Binding a minibinder to PTS sugar transporter subunit IIA

The site on this target, PTS sugar transporter subunit IIA from Succinimonas, mixes exposed aliphatic side chains with charged and polar ones. A binder has to cover the greasy patches while either pairing with the neighbouring charges or leaving them access to water.

Target sequence: MFDLSSILKKNGVMSPVLCYSRKKIFEIIAAQGASLTGLSNTEIITGLNSREKIGTTYIQNGFALPHMIIPDSAAESAVFLVLENPISYGQMEDIKADIILALFLHQDTVEEDADTIEETSLILSDIAITKSIRSLRNIPNQIYLLIVNVCAREKSS

Starting binder, 67 residues: MNEEKLEKIIERLKKEYEKVKEEAKKIMEEKSKDGGISEEEAIRLLFIAILKIDILLYKFMKELKKE

Co-folded model of the target and the binder:
């Protein structure tokens, strides 16, 4: 079962991040993702860019979900970024993001747990939750705890 | 390396993504007429369909590495 709290570490939450482009966001994600997954920086950049070229990974309310499937030999991981200011994220300039969750998942996780991944993404992108995340921009450990609490509530249902 | 083949795969999957988007748009339009599937349900359908496209991208990229 997909569980964000099992793959997101405290040092995987980066906030605040000063950044002006999606290209730079993907570079930051790839640097951290390479350390976490064991994949090369180039593999991650290629995977994230290839996925985004198919269609935007923007969800709603300033929240975006760049993601890629990784080989079973690599470690499933997550990186959570909160930007100091929203940036243009998609192909249209009026789509701006400041909360980014990057996911590196095995194929079986995506196939078997798609509904759980989607539910987690919708909860984290809810307007009330995104407001709470932004209020904690300067306290990243509290952002981490908020995410863990969200995941715990999902499991108790 | 294999960049031309990767770009062809991306373009093919982009067409599938646009087809899924158009289907979701039609569902949302029918919801406004009939009080059917909510906007949240249409977004969920699109998200799940797009994740299946992610699997196809990975499979194609893995095959490119074997070549």

The structures and outcomes here all come from a prediction model, not from measurement, and may not reflect real binding.

The binder presents two helices. Its first lies along target S50, K53, I54 and G55, while its second runs from target E118 and L122, past H67 and I69, to E43. Mutations always refer to the binder, and each candidate is made from and compared with the working design, the best so far.

1. Should I10R and F47K be made, recognition of the target is predicted to deteriorate. Binder I10, on the first helix, rests against target S50 and K53, and binder F47, on the second, sits among target I59, L65, I117 and E118. The variant cannot be placed reliably, but introducing charge at two packing positions is a plausible cost.

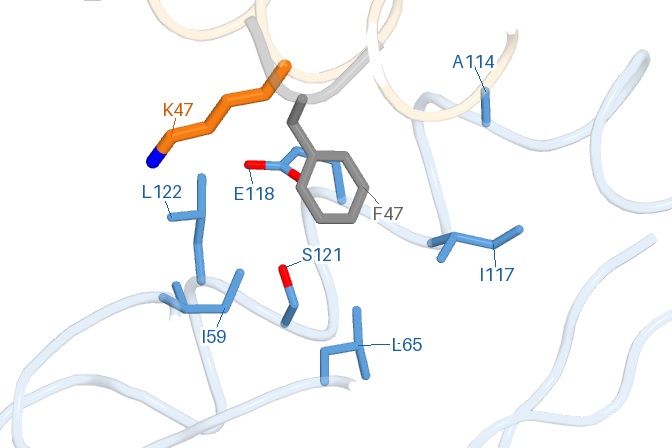
F47K beside target I59, L65, I117 and E118, with the old side chain gray, the new one orange and target residues blue. The close-ups each come from a single predicted structure, whose polar contacts are dashed; the description keeps to bonds found in a majority of the models.

2. The combination of I43T, I50M and L57Q weakens predicted affinity. Of these second-helix residues, I43 has no consistent partner and I50 only grazes target R51, whereas L57 lies against target S50, R51 and I54. The new contacts are uncertain, but swapping that leucine for a polar amide is the likeliest culprit.

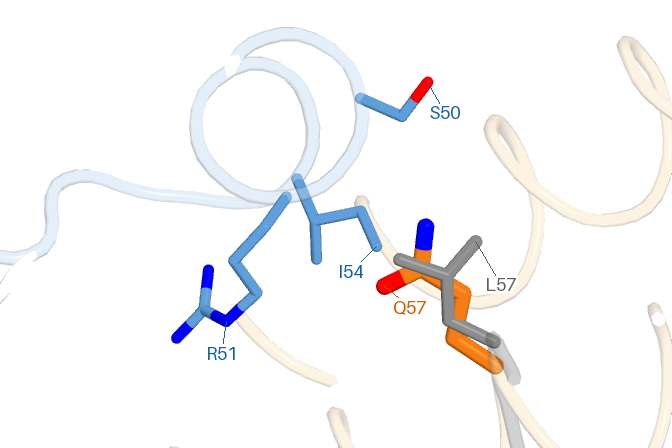
L57Q with target S50, R51 and I54.

3. The modelled interaction of the I10Q and L57I variant loses strength against the working design. Both original side chains meet the target helix around S50, and no dependable arrangement emerges for their replacements. Glutamine adds polarity, and isoleucine branches closer to the backbone than leucine, so either chemistry or shape could be responsible.

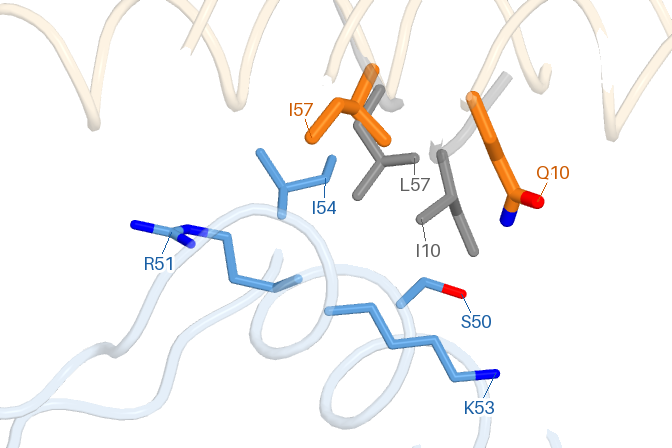
L57I and I10Q with target S50, R51, K53 and I54.

4. With K14E and Y58T applied, binding is expected to be greatly reduced. Binder K14 leans on target I54, and binder Y58 covers target I69, I70 and P71. The variant's position is unresolved, but threonine probably cannot span the surface that the ring covers, and glutamate both shortens the lysine's hydrocarbon stem and reverses its charge.

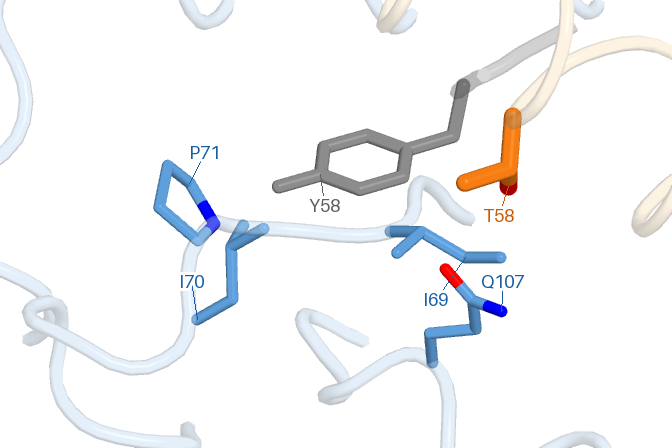
Y58T, superposed on the working design's pose, near target I69, I70 and P71.

5. Should L13A, K25L and L57W be made, recognition is expected to suffer. Binder L13 and L57 both touch target I54, while binder K25 makes no lasting contact. Alanine may leave a gap and tryptophan may crowd the target helix, although there is no trustworthy complex in which to check.

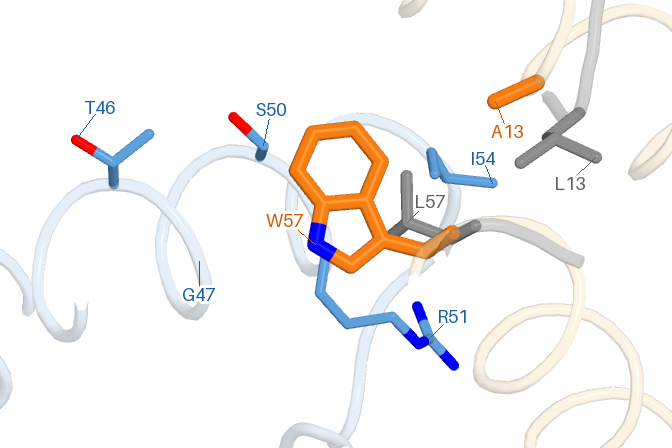
L57W and L13A with target S50, R51 and I54.

6. Introducing K26E, I37L and F47I lowers computed affinity. Only F47 among these binder residues steadily engages the target, and the variant has no well-defined placement. Isoleucine is still hydrophobic, which suggests that the patch around target I59, L65 and I117 also needs the reach or flatness of the ring.

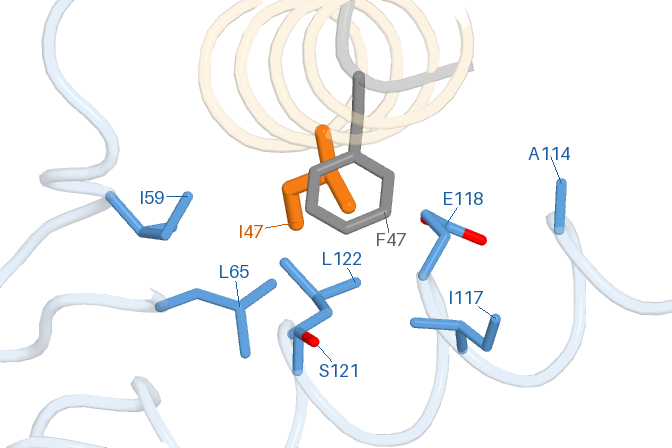
F47I with target I59, L65, I117 and E118.

7. The interaction made by the L13K and Y17I variant is predicted to lose much of its strength. Both positions lie on the first helix and cover target I54, with the tyrosine also reaching target G55. The new contacts cannot be assigned, but a charge and a shorter side chain presumably make a poorer cover.

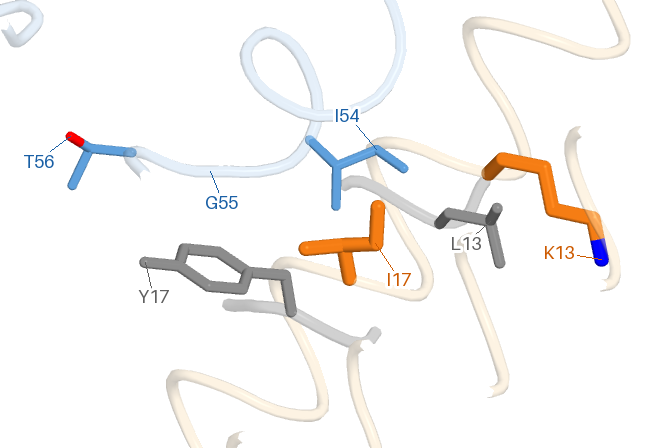
Y17I and L13K, overlaid on the working design's pose, beside target I54, G55 and T56.

8. With F47H and K59T applied, modelled binding is reduced. Binder K59 only brushes target Q107, so suspicion falls on the phenylalanine's replacement. Histidine keeps a flat ring but is smaller and more polar, probably a poor match for target I59, L65 and I117. Where it would sit remains unclear.

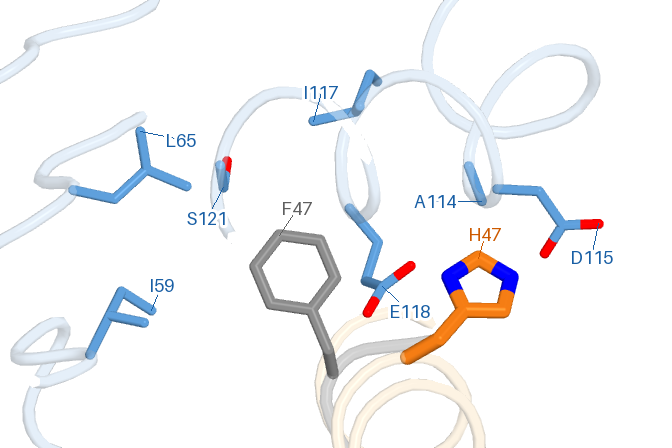
F47H, superposed on the working design's pose, among target I59, L65 and I117.

9. Should I43L, F47Q and I55T be made, predicted recognition declines. Binder I43 is not steadily engaged, but F47 occupies its hydrophobic patch and I55 nestles against target I69, Q107, V110 and E111. Making both of these packing residues polar could explain why the variant finds no convincing fit.

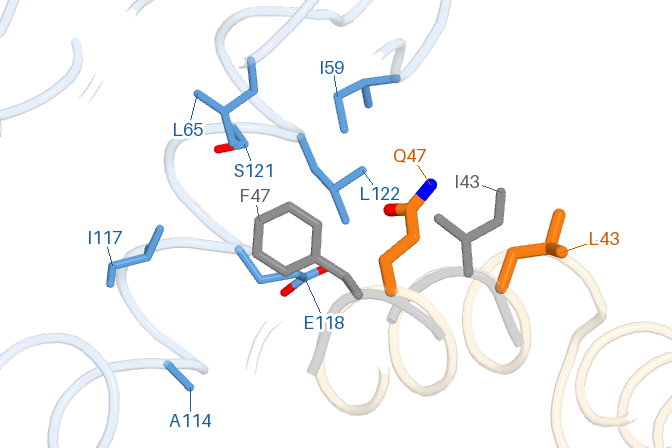
F47Q and I43L, overlaid on the working design's pose, with target I59, L65, I117 and L122.

10. Together, L6Y, L57F and Y58W weaken expected affinity. Binder L6 skims target T46 and S50, while binder L57 and Y58 lie against the target's I54 helix and I69 to P71 stretch respectively. Every replacement is larger, so crowding is a reasonable guess, though the resulting geometry is uncertain.

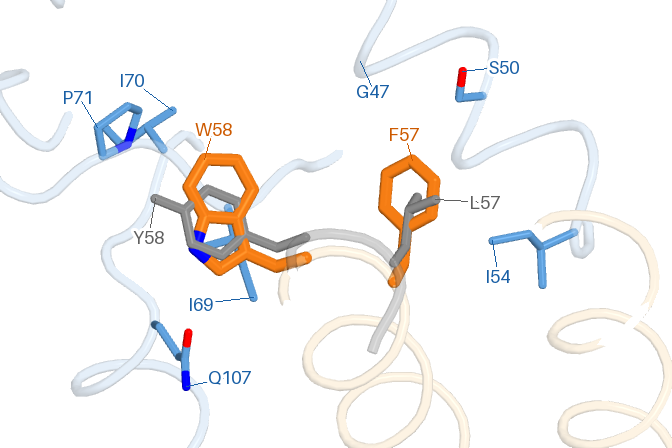
Y58W and L57F with target S50, I54, I69, I70 and P71.

11. The computed interaction of the F47M and I55P variant loses strength. Methionine replaces the rigid ring beside target L65 with a flexible chain. Proline replaces the isoleucine beside target I69 and V110 and, lacking a backbone NH, may also distort the second helix. No reliable complex distinguishes these possibilities.

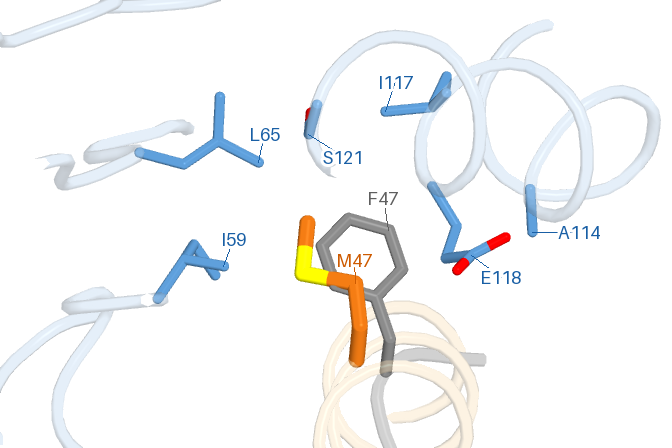
F47M with target I59, L65, I117 and E118.

12. With I43V, F47I and Y58N applied, binding is predicted to fall. Binder I43 has no stable contact to lose, but the other mutations remove the rings facing target L65 and P71. The variant's placement is doubtful, and lost aromatic packing is the natural inference.

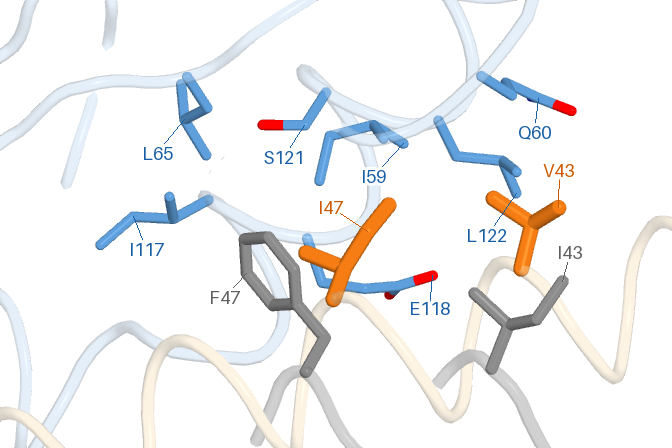
F47I and I43V with target I59, L65, I117 and L122.

13. Should L57S and Y58M be made, recognition is expected to deteriorate sharply. These adjacent binder residues link the target helix bearing I54 with the target segment from I69 to P71. Serine is small and polar and methionine has no flat face, so both patches may lose cover, although the new contacts are unresolved.

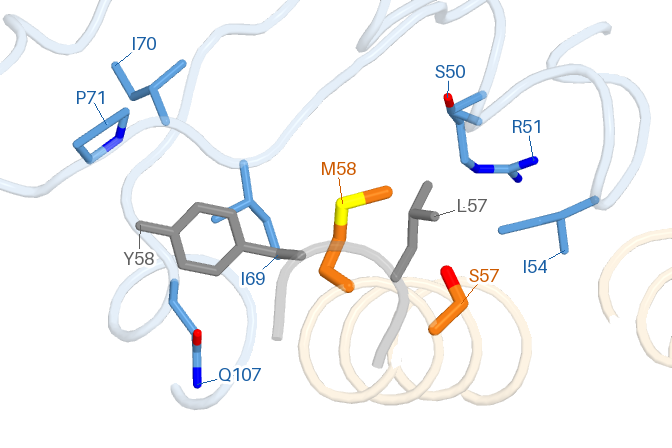
Y58M and L57S with target R51, I54, I69 and P71.

14. Pairing F47I with L57Q weakens predicted affinity. The original side chains engage separate patches, around target L65 and target I54, and the variant cannot be positioned with any assurance. Each mutation has already appeared in a weaker candidate, but neither is isolated here. The starting binder remains the working design.

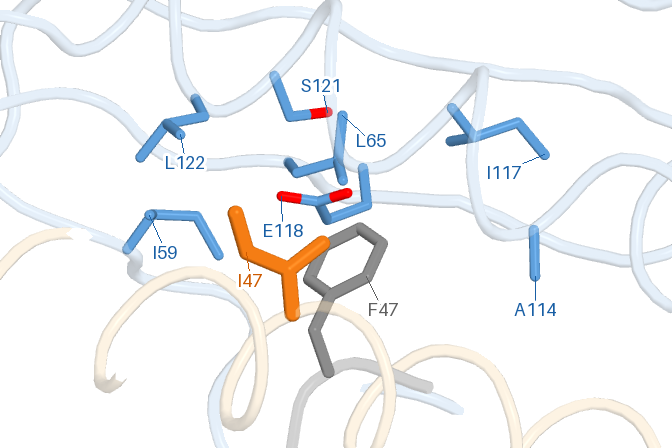
F47I beside target I59, L65, I117 and E118.

15. The modelled interaction of the L46K and I50M variant gains strength over the working design. On the second helix, L46 has no regular partner, but K46 hydrogen-bonds to the backbone of the target's own Y58. Where binder I50 only grazes target R51, the longer, unbranched M50 reaches target I59. Binder I43 also settles against target L122. Either mutation could supply the gain, and both are carried forward.

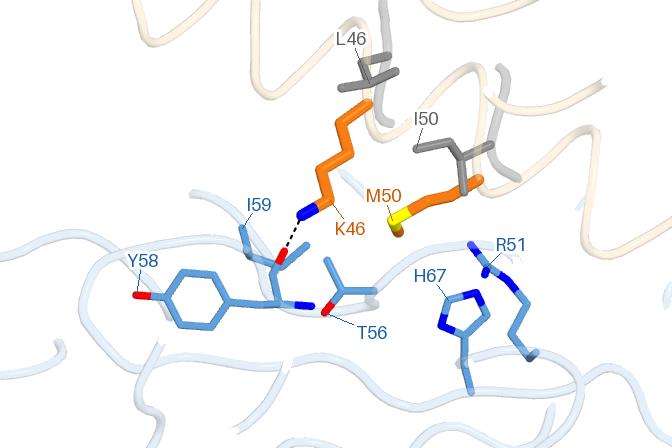
I50M and L46K with target R51, Y58, I59 and H67.

16. With L13A and I53V applied, expected binding is reduced. Binder L13 and I53 approach target I54 from different helices, and both smaller replacements still touch it. The contact partners therefore do not explain the loss, though thinner hydrophobic cover might. The working design is unchanged.

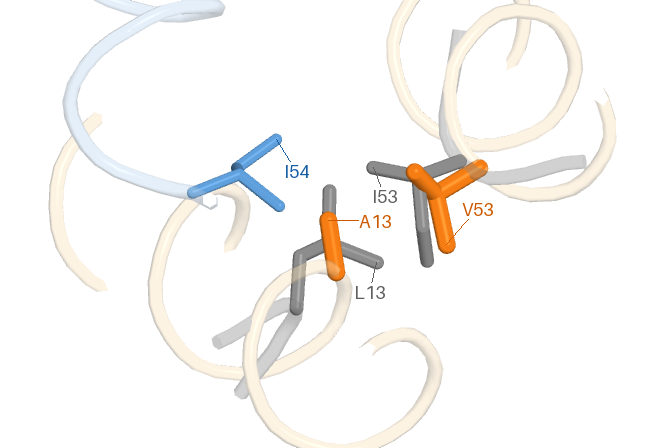
L13A and I53V around target I54.

17. Should I53F, L57Q and L64V be made, predicted recognition deteriorates severely. Binder I53 and L57 both bear on target I54, whereas binder L64 has no persistent contact. No credible placement emerges, perhaps because a bulky ring and a polar amide disturb the same small patch.

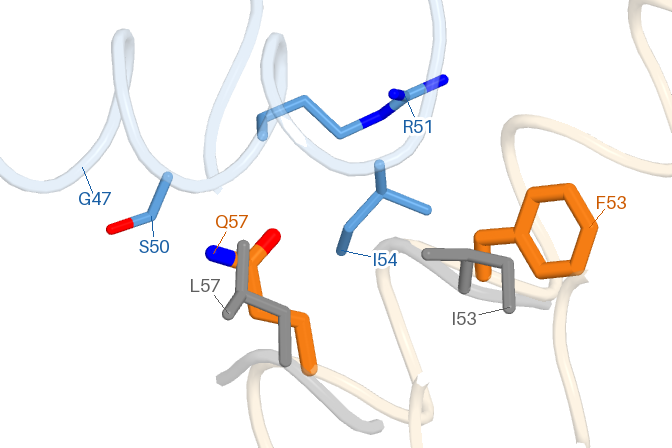
L57Q and I53F with target S50, R51 and I54.

18. Combining I43T, I48M and D54A greatly improves predicted affinity. Binder D54 forms a salt bridge with target R51, hydrogen-bonds to target H67 and lies against target H67 and I69; alanine keeps only the I69 contact. Binder M48 reaches target A114 and E118, where I48 has no steady contact. Binder I43 rests on target Q60 and L122, whereas T43 merely skims target E118 and L122. Elsewhere, binder R44 gains a salt bridge to target D115, binder M50 meets target H67, and binder L51 meets target I117, while binder Y17 leaves target I54 and binder K46 loses its hydrogen bond. Stripping water from the aspartate may cost more than its polar bonds repay, or the new packing may dominate; the mutations cannot be credited separately. All three enter the working design.

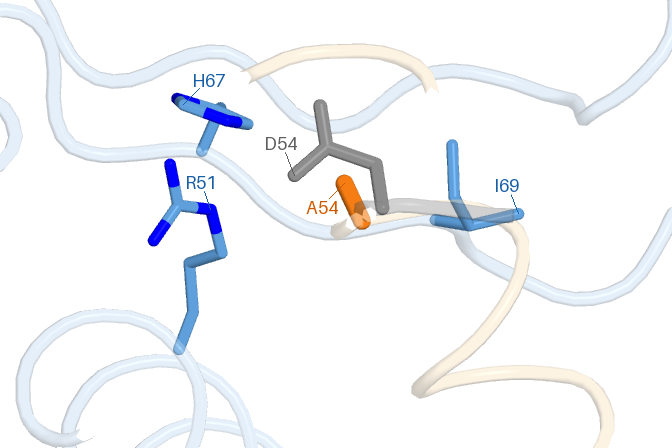
D54A with target R51, H67 and I69.

19. The interaction made by the E39H, I53F and L57Q variant is computed to be far weaker than the working design's. Binder E39 has no lasting target partner, but binder I53 and L57 both lie against target R51 and I54. The new contacts are indeterminate. Since candidate 17 shares I53F and L57Q and also drops steeply, that pair is the probable cause.

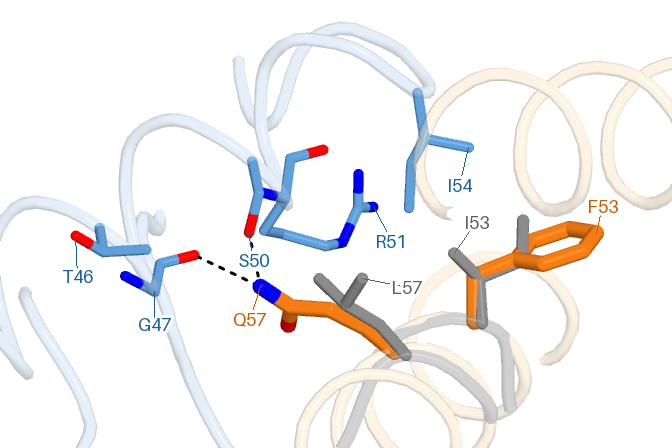
L57Q and I53F beside target G47, S50, R51 and I54.

The best design is candidate 18, which carries I43T, L46K, I48M, I50M and D54A. Its interface is modelled with confidence, and it is predicted to bind far better than the starting binder.

Final sequence: MNEEKLEKIIERLKKEYEKVKEEAKKIMEEKSKDGGISEEEATRLKFMAMLKIAILLYKFMKELKKE

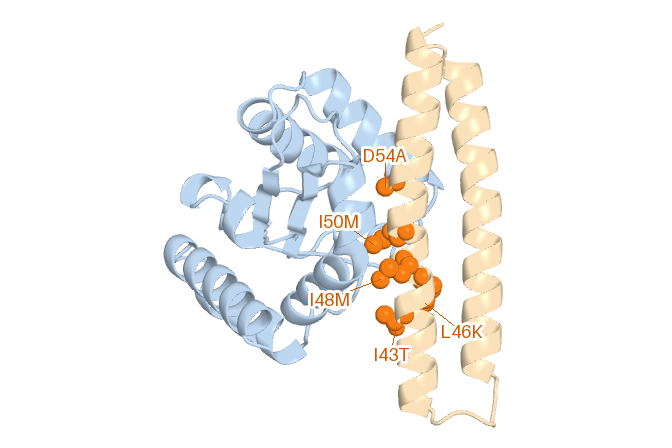
The whole final complex, with the target pale blue, the binder pale orange and side chains that differ from the start as orange spheres.

The predictions favor a largely hydrophobic face on the binder's second helix. It has phenylalanine at 47 for target I59, L65 and I117, tyrosine at 58 for target I69 to P71, and aliphatic L51 and I55 around target V110. Medium-sized aliphatic residues at binder 10, 13, 53 and 57 surround target I54, joined by binder K14, with binder Y17 over target G55. The salt bridges lie at the ends, from binder R44 to target D115 and E118 and from binder K65 to target E43, although no candidate tests them.

The favored additions are flexible methionines at binder 48 and 50 and a small nonpolar residue at 54, accompanied by T43 and K46. The predictions disfavor candidates that replace the rings at binder 47 and 58, put threonine or proline at 55, or change the size, shape or polarity of the side chains around target I54. Every candidate combines mutations, so these preferences for individual positions remain inferences.